Engineer: The target is a DUF4428 domain-containing protein from Lachnospiraceae.

Target sequence: MIRKGELEMKTCDICDAPLGMFKKFRYAEGYICKACYEKASNHFTETIAKKSYGEIRKLCERQGGLTEDFEITGRIGNYILFDEKNRKICLLNNRINQKQVSEPEFYPLDKISECRIDYRPFMPLGELEDKIKSKEAGTIHSLKVLIKLEDGQEKQIPLISNPVRIKSFAMKQSFSFAKRIAEEIERLKGESVQA

Starting minibinder: MSNEEKAERLVEIFENVYRAQLGGELDEEDEEEIERAKEKIREIAKDEPIIEELVEEVDDVINANTELSLPDFFEKFLKKLDQ

Modelled complex:
């Protein structure tokens, strides 16, 4: 008698971990857990839906980074990866959907001339922080981290693209991510000067 | 919009997000998990202040970025209810 619901629960095809809701990821021949998916998807930069078991196993066994020249030393959400050793960042473009592959973008820290948080409507940053903490009424219509490159190009990490209530969970989370991203980029640029 | 209609909207959003995350056809156990979560959402709809706030929070999450971050929101929300 092995047809009990718990005994028939899916397990990860790679590591045998139990698979729960929101924690299983499909590939061509079955399912893997989030930990194995992180490895097989190269840290959420690739999709695996069409890959075979053999391909997935090999991908899970590889070490480290996105490319030969990128070693992941930090990550903030699904937005950005850091390589402090090689002095690079990777913009993930907020794409983890297995139906569509987004190309990651790589930039040397030395090519970044400015990094700031941009949001609308405009107000002093301290005022926005206070409104979020106090859960005040109102909306933010856009929120993004702007990264200006030395060649004049400007890259964006959008965190809010449509109006969001200031008092919402989503606002608190998005603003926290925006601050962490901007602060980490500036910190790493400062270490470049010291080295 | 009635509480029942609000609940059915949330159920539809939840199901679409969950199926998109899996990226393929679901088996019977996946379908059962979805139905259990839908029942939980419908039960929450009996408390009008809760369902009204949940609908607004889900709308804010949808508006916050172009990627679906609703799985993380639903996971956190359902976890809080078990406490």
């Amino acid at each position: 008698m092995i047809r009990k619901g718990e005994l028939e629960m899916k397990t990860c095809d790679i590591c045998d971990a139990p698979l729960g809701m929101f924690k299983k990821f499909r590939y061509a021949e079955g399912y893997i857990c989030k930990a194995c998916y992180e490895k097989a998807s190269n840290h959420f930069t690739e999709t695996i839906a069409k890959k075979s078991y053999g391909e997935i196993r090999k991908l899970c066994e590889r070490q480290g980074g996105l490319t030969e020249d990128f070693e992941i030393t930090g990550r903030i959400g699904n937005y950005i990866l850091f390589d402090e050793k090689n002095r690079k960042i990777c913009l993930l473009n907020n794409r983890i959907n297995q139906k569509q592959v987004s190309e990651p973008e790589f930039y040397p820290l030395d090519k970044i001339s400015e990094c700031r948080i941009d949001y609308r409507p405009f107000m002093p940053l301290g005022e926005l922080e206070d409104k979020i903490k106090s859960k005040e009424a109102g909306t933010i219509h856009s929120l993004k981290v702007l990264i200006k490159l030395e060649d004049g190009q400007e890259k964006q990490i959008p965190l809010i693209s449509n109006p969001v209530r200031i008092k919402s969970f989503a606002m608190k989370q998005s603003f926290s991510f925006a601050k962490r991203i901007a602060e980490e980029i500036e910190r790493l640029k400062g270490e470049s000067v010291q080295a | 919009m009635s509480n029942e209609e609000k609940a059915e909207r949330l159920v539809e959003i939840f199901e679409n997000v969950y199926r998109a995350q899996l990226g393929g056809e679901l088996d019977e156990e996946d379908e059962e998990e979805i139905e259990r979560a839908k029942e939980k959402i419908r039960e929450i709809a009996k408390d009008e202040p809760i369902i009204e706030e949940l609908v607004e929070e889900v709308d804010d999450v949808i508006n916050a970025n172009t990627e679906l971050s609703l799985p993380d929101f639903f996971e956190k929300f359902l976890k809080k209810l078990d406490q």

Analyst: All structures and binding effects discussed here are computed, not measured.

Engineer: What happens in the first trial, with A64L in a binder loop?

Analyst: The modelled interface deteriorates. A64 lightly brushes target residues including L159, I160 and V164, and with leucine no reliable pose emerges. There may be too little room for a larger side chain.

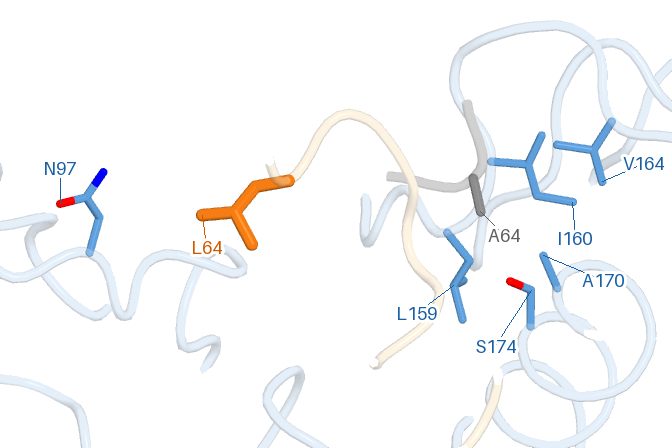
A64L, with the old side chain gray, the new one orange, and target residues including L159, I160 and V164 blue. In every panel, a dashed line is a polar contact in that particular model; only those that persist from model to model count as bonds in the text.

Engineer: How about Y18T/E53D/N65Q, in helix 1, helix 3 and that loop?

Analyst: The modelled interface deteriorates, leaving the binder's placement uncertain. In the parent, Y18 rests against target M21 and F22, E53 forms a salt bridge with target R165, and N65 grazes target L159. Shortening the first two could cost contacts, but no substitution is isolated.

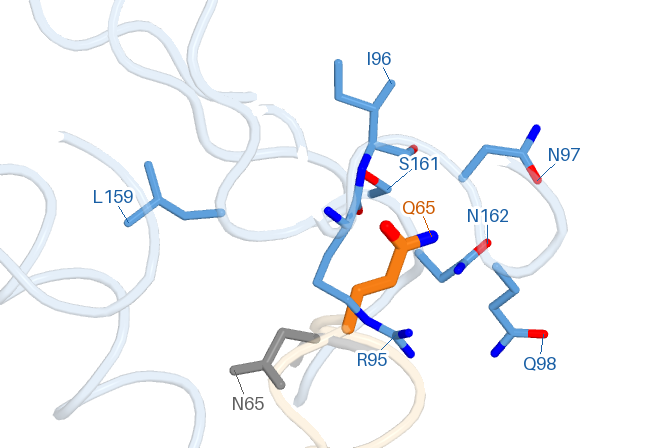
N65Q near target R95, N97 and L159.

Engineer: And K40R/N65D/K76W, in helix 2, the loop and helix 4?

Analyst: The modelled interface improves greatly, making this the parent. D65 gains a hydrogen bond to target N97 and pairs backbones with target L159. Position 40 has no stable contact either way, and W76 gives up lysine's contact with target F169. Binder E75 trades its salt bridge to target K23 for contacts with G20 and M21. Better loop anchoring is plausible, though the credit belongs to the set.

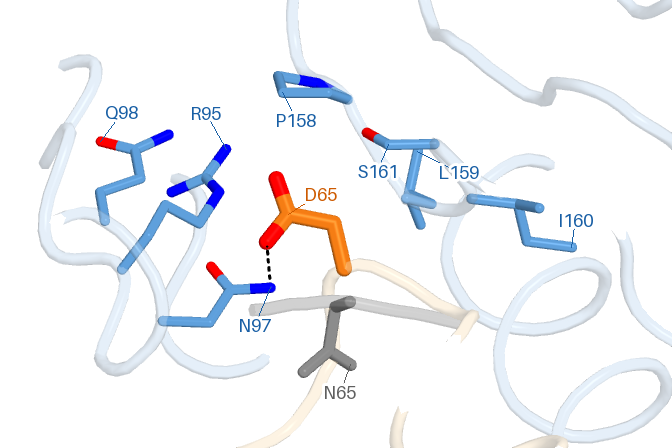
N65D among target N97, L159 and S161.

Engineer: What about N63W/D65F/L68E, at the end of helix 3 and in the loop?

Analyst: The modelled interface deteriorates sharply, with no dependable pose. The parent's N63 hydrogen-bonds to the backbone of target N162 and P163, D65 holds target N97 and L159, and L68 lies against target N78 and I96. Bulky rings and a new charge probably suit these sites poorly.

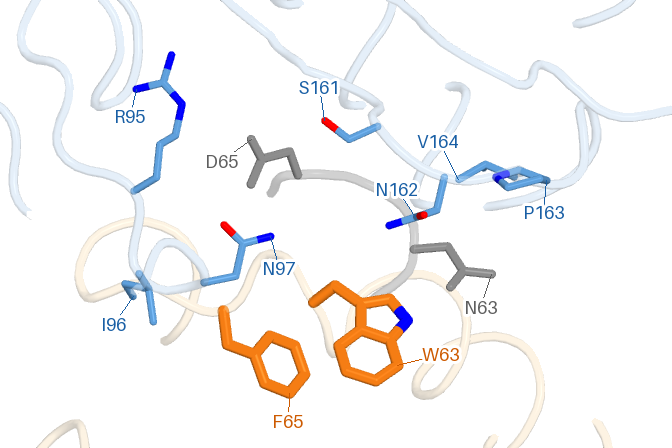
N63W and D65F near target N97, N162 and P163.

Engineer: What does N63Y do alongside G24L, in an earlier loop?

Analyst: Again the modelled interface deteriorates greatly, and no convincing placement remains. G24 has no lasting target contact to lose. A ring at 63 may crowd target N162 and P163, although losing glycine's flexibility could also matter.

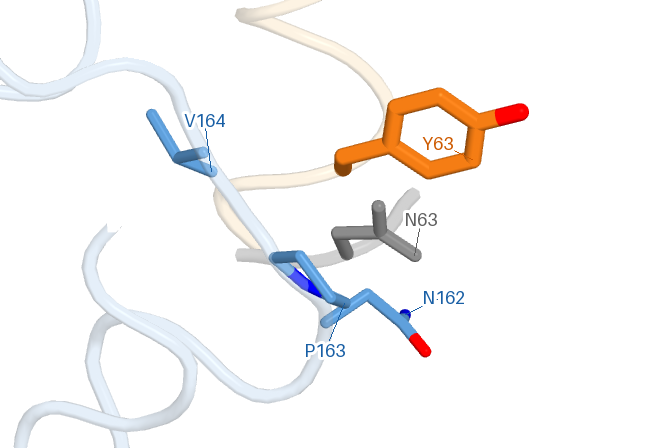
N63Y beside target N162, P163 and V164.

Engineer: And D60L alone, in helix 3?

Analyst: It makes the modelled interface deteriorate severely. D60 nestles against target V164, R165 and S168, engaging R165 through both a salt bridge and a hydrogen bond to its backbone. Leucine's side chain can supply neither, which likely explains why it yields no reliable pose.

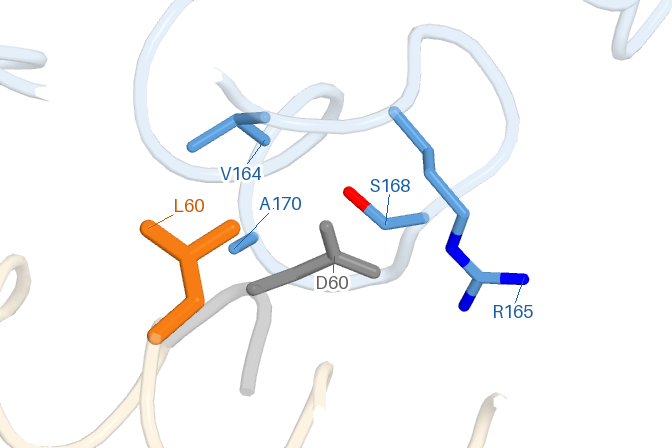
D60L beside target V164, R165 and S168.

Engineer: How does F14R/E56Y fare, in helices 1 and 3?

Analyst: The modelled interface deteriorates greatly, and the pose becomes uncertain. Arginine puts charge where F14 meets the target's hydrophobic M21 and F22, while tyrosine removes E56's salt bridge to target R165. This trial cannot separate the two.

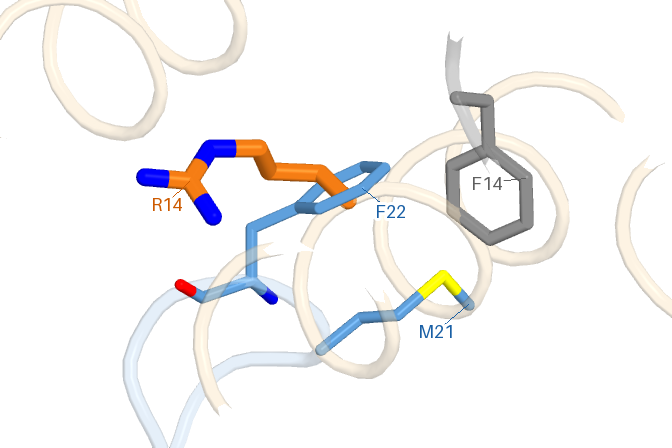
F14R beside target M21 and F22.

Engineer: What if E53Q removes a charge from helix 3?

Analyst: The modelled interface holds about level. E53 only skims target R165 in this parent, so little is lost when glutamine makes no persistent contact.

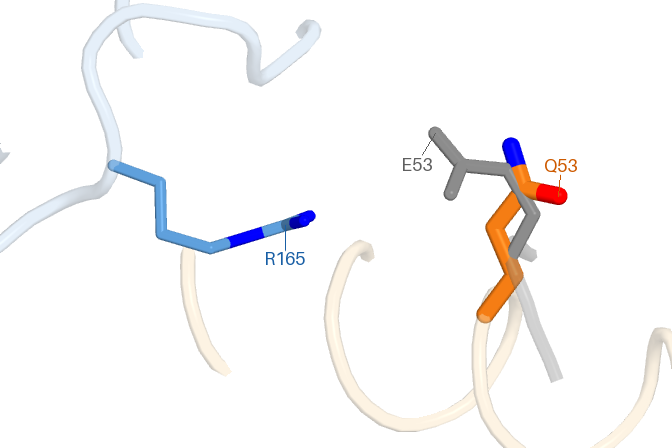
E53Q near target R165.

Engineer: And E56Y by itself?

Analyst: The modelled interface is essentially unchanged. Tyrosine still leans on target R165, so this salt bridge seems dispensable. That points to F14R as the likelier problem in the earlier pair.

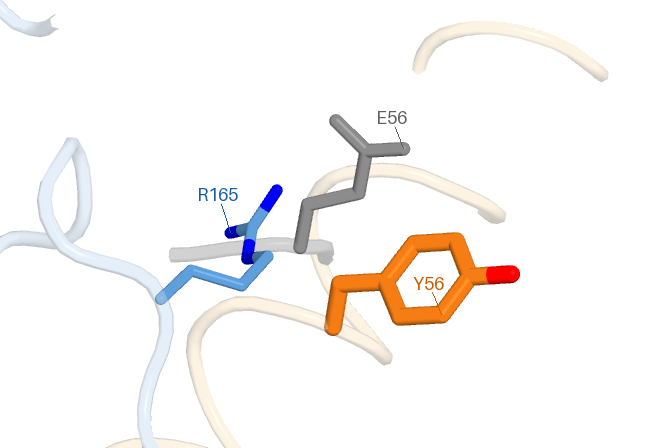
E56Y beside target R165.

Engineer: What comes of E56Q/L68M/L78M, spanning helix 3, the loop and helix 4?

Analyst: The modelled interface stays comparable, and the parent is retained. Q56 replaces the salt bridge to target R165 with a hydrogen bond. M68 leaves target N78 and I96 for a faint touch on F177, and M78 loses leucine's contact with target M21 and F22. The contacts don't explain why these losses cost so little.

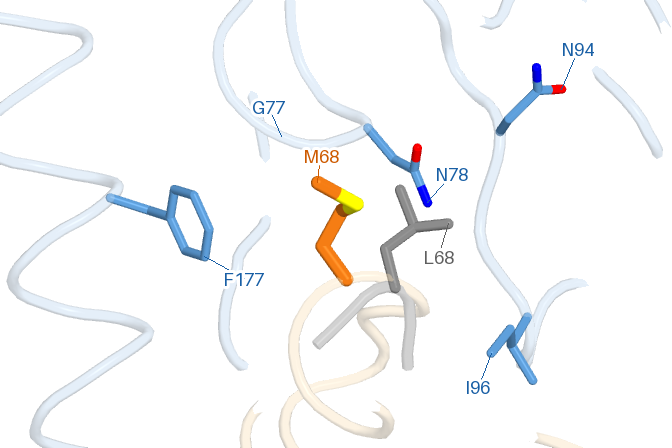
L68M among target N78, I96 and F177.

Engineer: How about F73M, in helix 4?

Analyst: The modelled interface improves, and M73 is carried forward. Both side chains meet target F169, but the pose shifts. Binder D65 gains a backbone hydrogen bond to target Y79, and binder T66 engages target Q173 and S174, while some contacts with target M21, F22 and Y31 disappear. Flexible methionine may let the loop settle better.

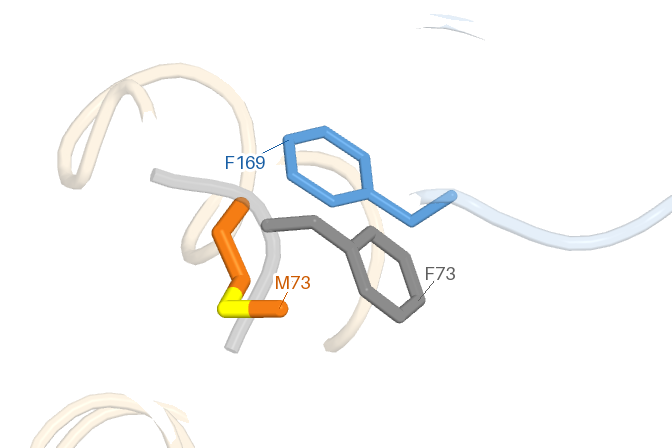
F73M beside target F169.

Engineer: And A20I/P71D, in helices 1 and 4?

Analyst: The modelled interface improves, giving a new parent. Neither new residue contacts the target steadily, and A20's contact with target F22 is lost. Elsewhere, binder Q21 and the D65 backbone gain hydrogen bonds to target R95, and D65 reaches the backbone of target S161. The benefit appears indirect and cannot be assigned to either substitution.

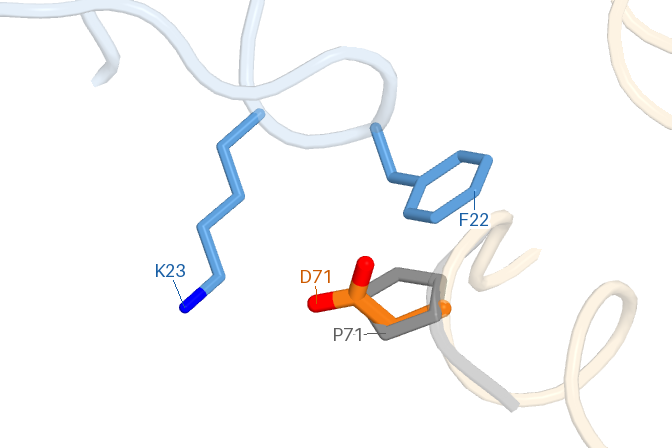
P71D near target F22 and K23.

Engineer: What does T66K do in the loop?

Analyst: The modelled interface deteriorates. T66 fits against target Q173, S174 and F177, hydrogen-bonding to S174 and the L159 backbone. Lysine instead contacts target N78 and I96, and the recently gained bonds to R95 and S161 vanish. It is probably too long for threonine's niche.

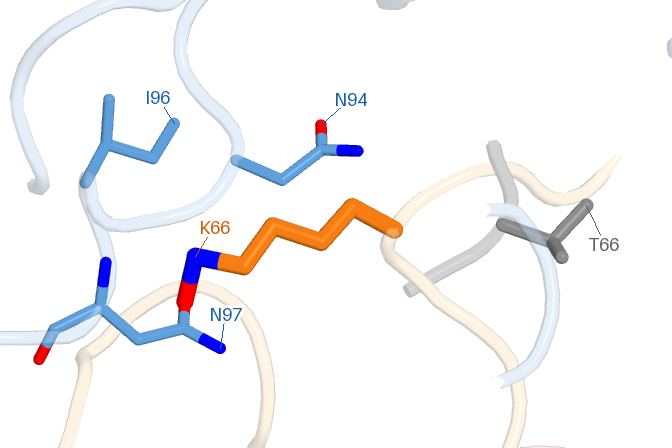
T66K near target N94, I96 and N97.

Engineer: And M73E, back in helix 4?

Analyst: The modelled interface deteriorates sharply. Glutamate still touches target F169, but the binder moves and loses those same bonds to R95 and S161. Since phenylalanine and methionine both fare better, this aromatic surface seems to prefer a nonpolar partner.

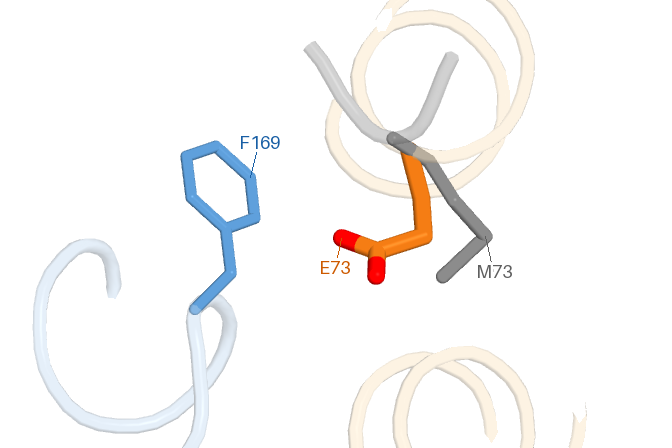
M73E beside target F169.

Engineer: What about D60M/W76Q, in helices 3 and 4?

Analyst: There is a large deterioration in the modelled interface, with no trustworthy pose. Methionine lacks D60's charge for target R165, and W76 by now lies against target K135, S168, F169 and K172. D60L suggests that losing aspartate could suffice, though losing the broad ring may contribute.

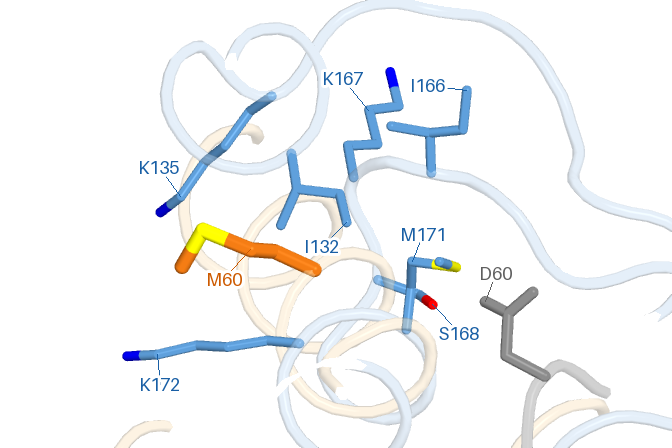
D60M with target K167, S168 and M171.

Engineer: How does E15L/V61M fare, in helices 1 and 3?

Analyst: The modelled interface deteriorates. Unlike E15, L15 reaches target F22, while position 61 just grazes target A170 either way. However, binder D65 and T66 lose hydrogen bonds to target S161, L159 and S174, which apparently outweighs the added contacts.

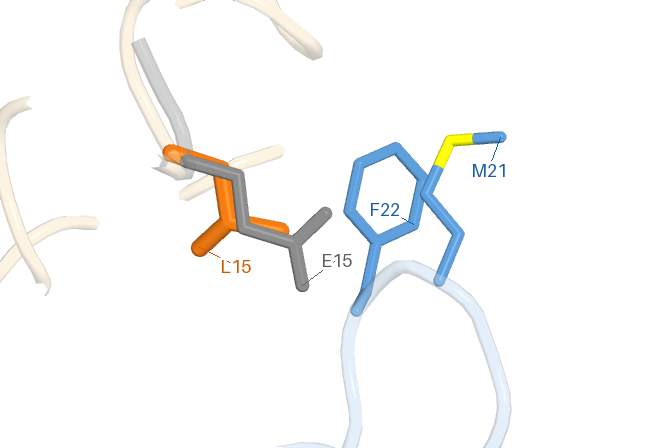
E15L near target M21 and F22.

Engineer: And E15D/L22P/T66S, in helix 1 and the loop?

Analyst: Here too the modelled interface deteriorates. Position 15 makes no stable contact and 22 stays marginal. S66 still hydrogen-bonds to target L159 and S174 but lacks threonine's packing against Q173 and F177. Despite new polar contacts nearby, the missing methyl group or a helix-disrupting proline may be responsible.

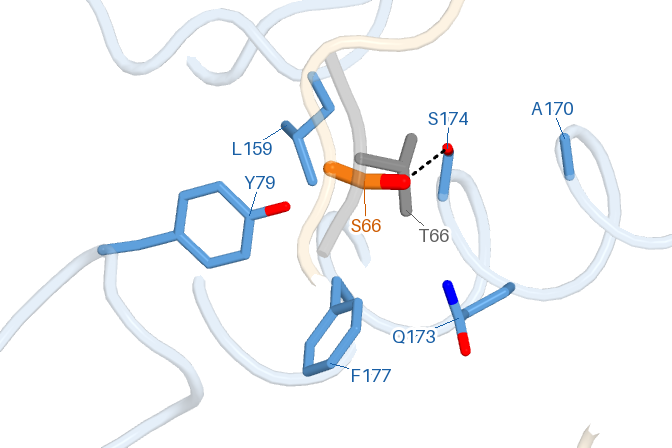
T66S among target L159, Q173, S174 and F177.

Engineer: Which design comes out best overall?

Analyst: The one carrying A20I/K40R/N65D/P71D/F73M/K76W, whose interface is confidently predicted and greatly improved over the start.

Its sequence: MSNEEKAERLVEIFENVYRIQLGGELDEEDEEEIERAKERIREIAKDEPIIEELVEEVDDVINADTELSLDDMFEWFLKKLDQ

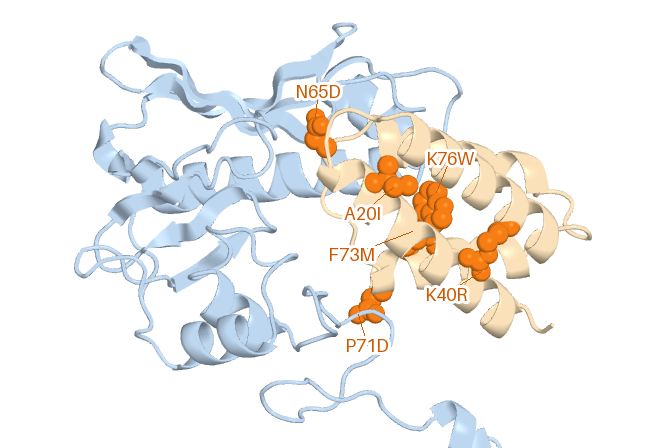
The final complex, with the target pale blue, the binder pale orange and side chains that differ from the start as orange spheres.

Engineer: So what does this target want from a binder?

Analyst: The predictions favor an acidic helix 3 facing target R165, especially D60. Binder E57 also forms a salt bridge there, while the charges at 53 and 56 appear individually optional.

They also favor compact polar residues in and beside the loop: N63 and D65 along the target's L159 to P163 backbone, and T66 against target S174 and F177. Binder Y18 and Q21 add hydrogen bonds to target R95. Around target F169, they favor flexible, nonpolar methionine at 73, with W76 alongside.

They disfavor a hydrophobic replacement for D60, bulk at 64, lysine at 66 and glutamate at 73. Rings at 63 and arginine at 14 also look unfavorable, though that evidence comes from combined substitutions. Extra peripheral contacts are not expected to make up for disturbing the loop's hydrogen bonds.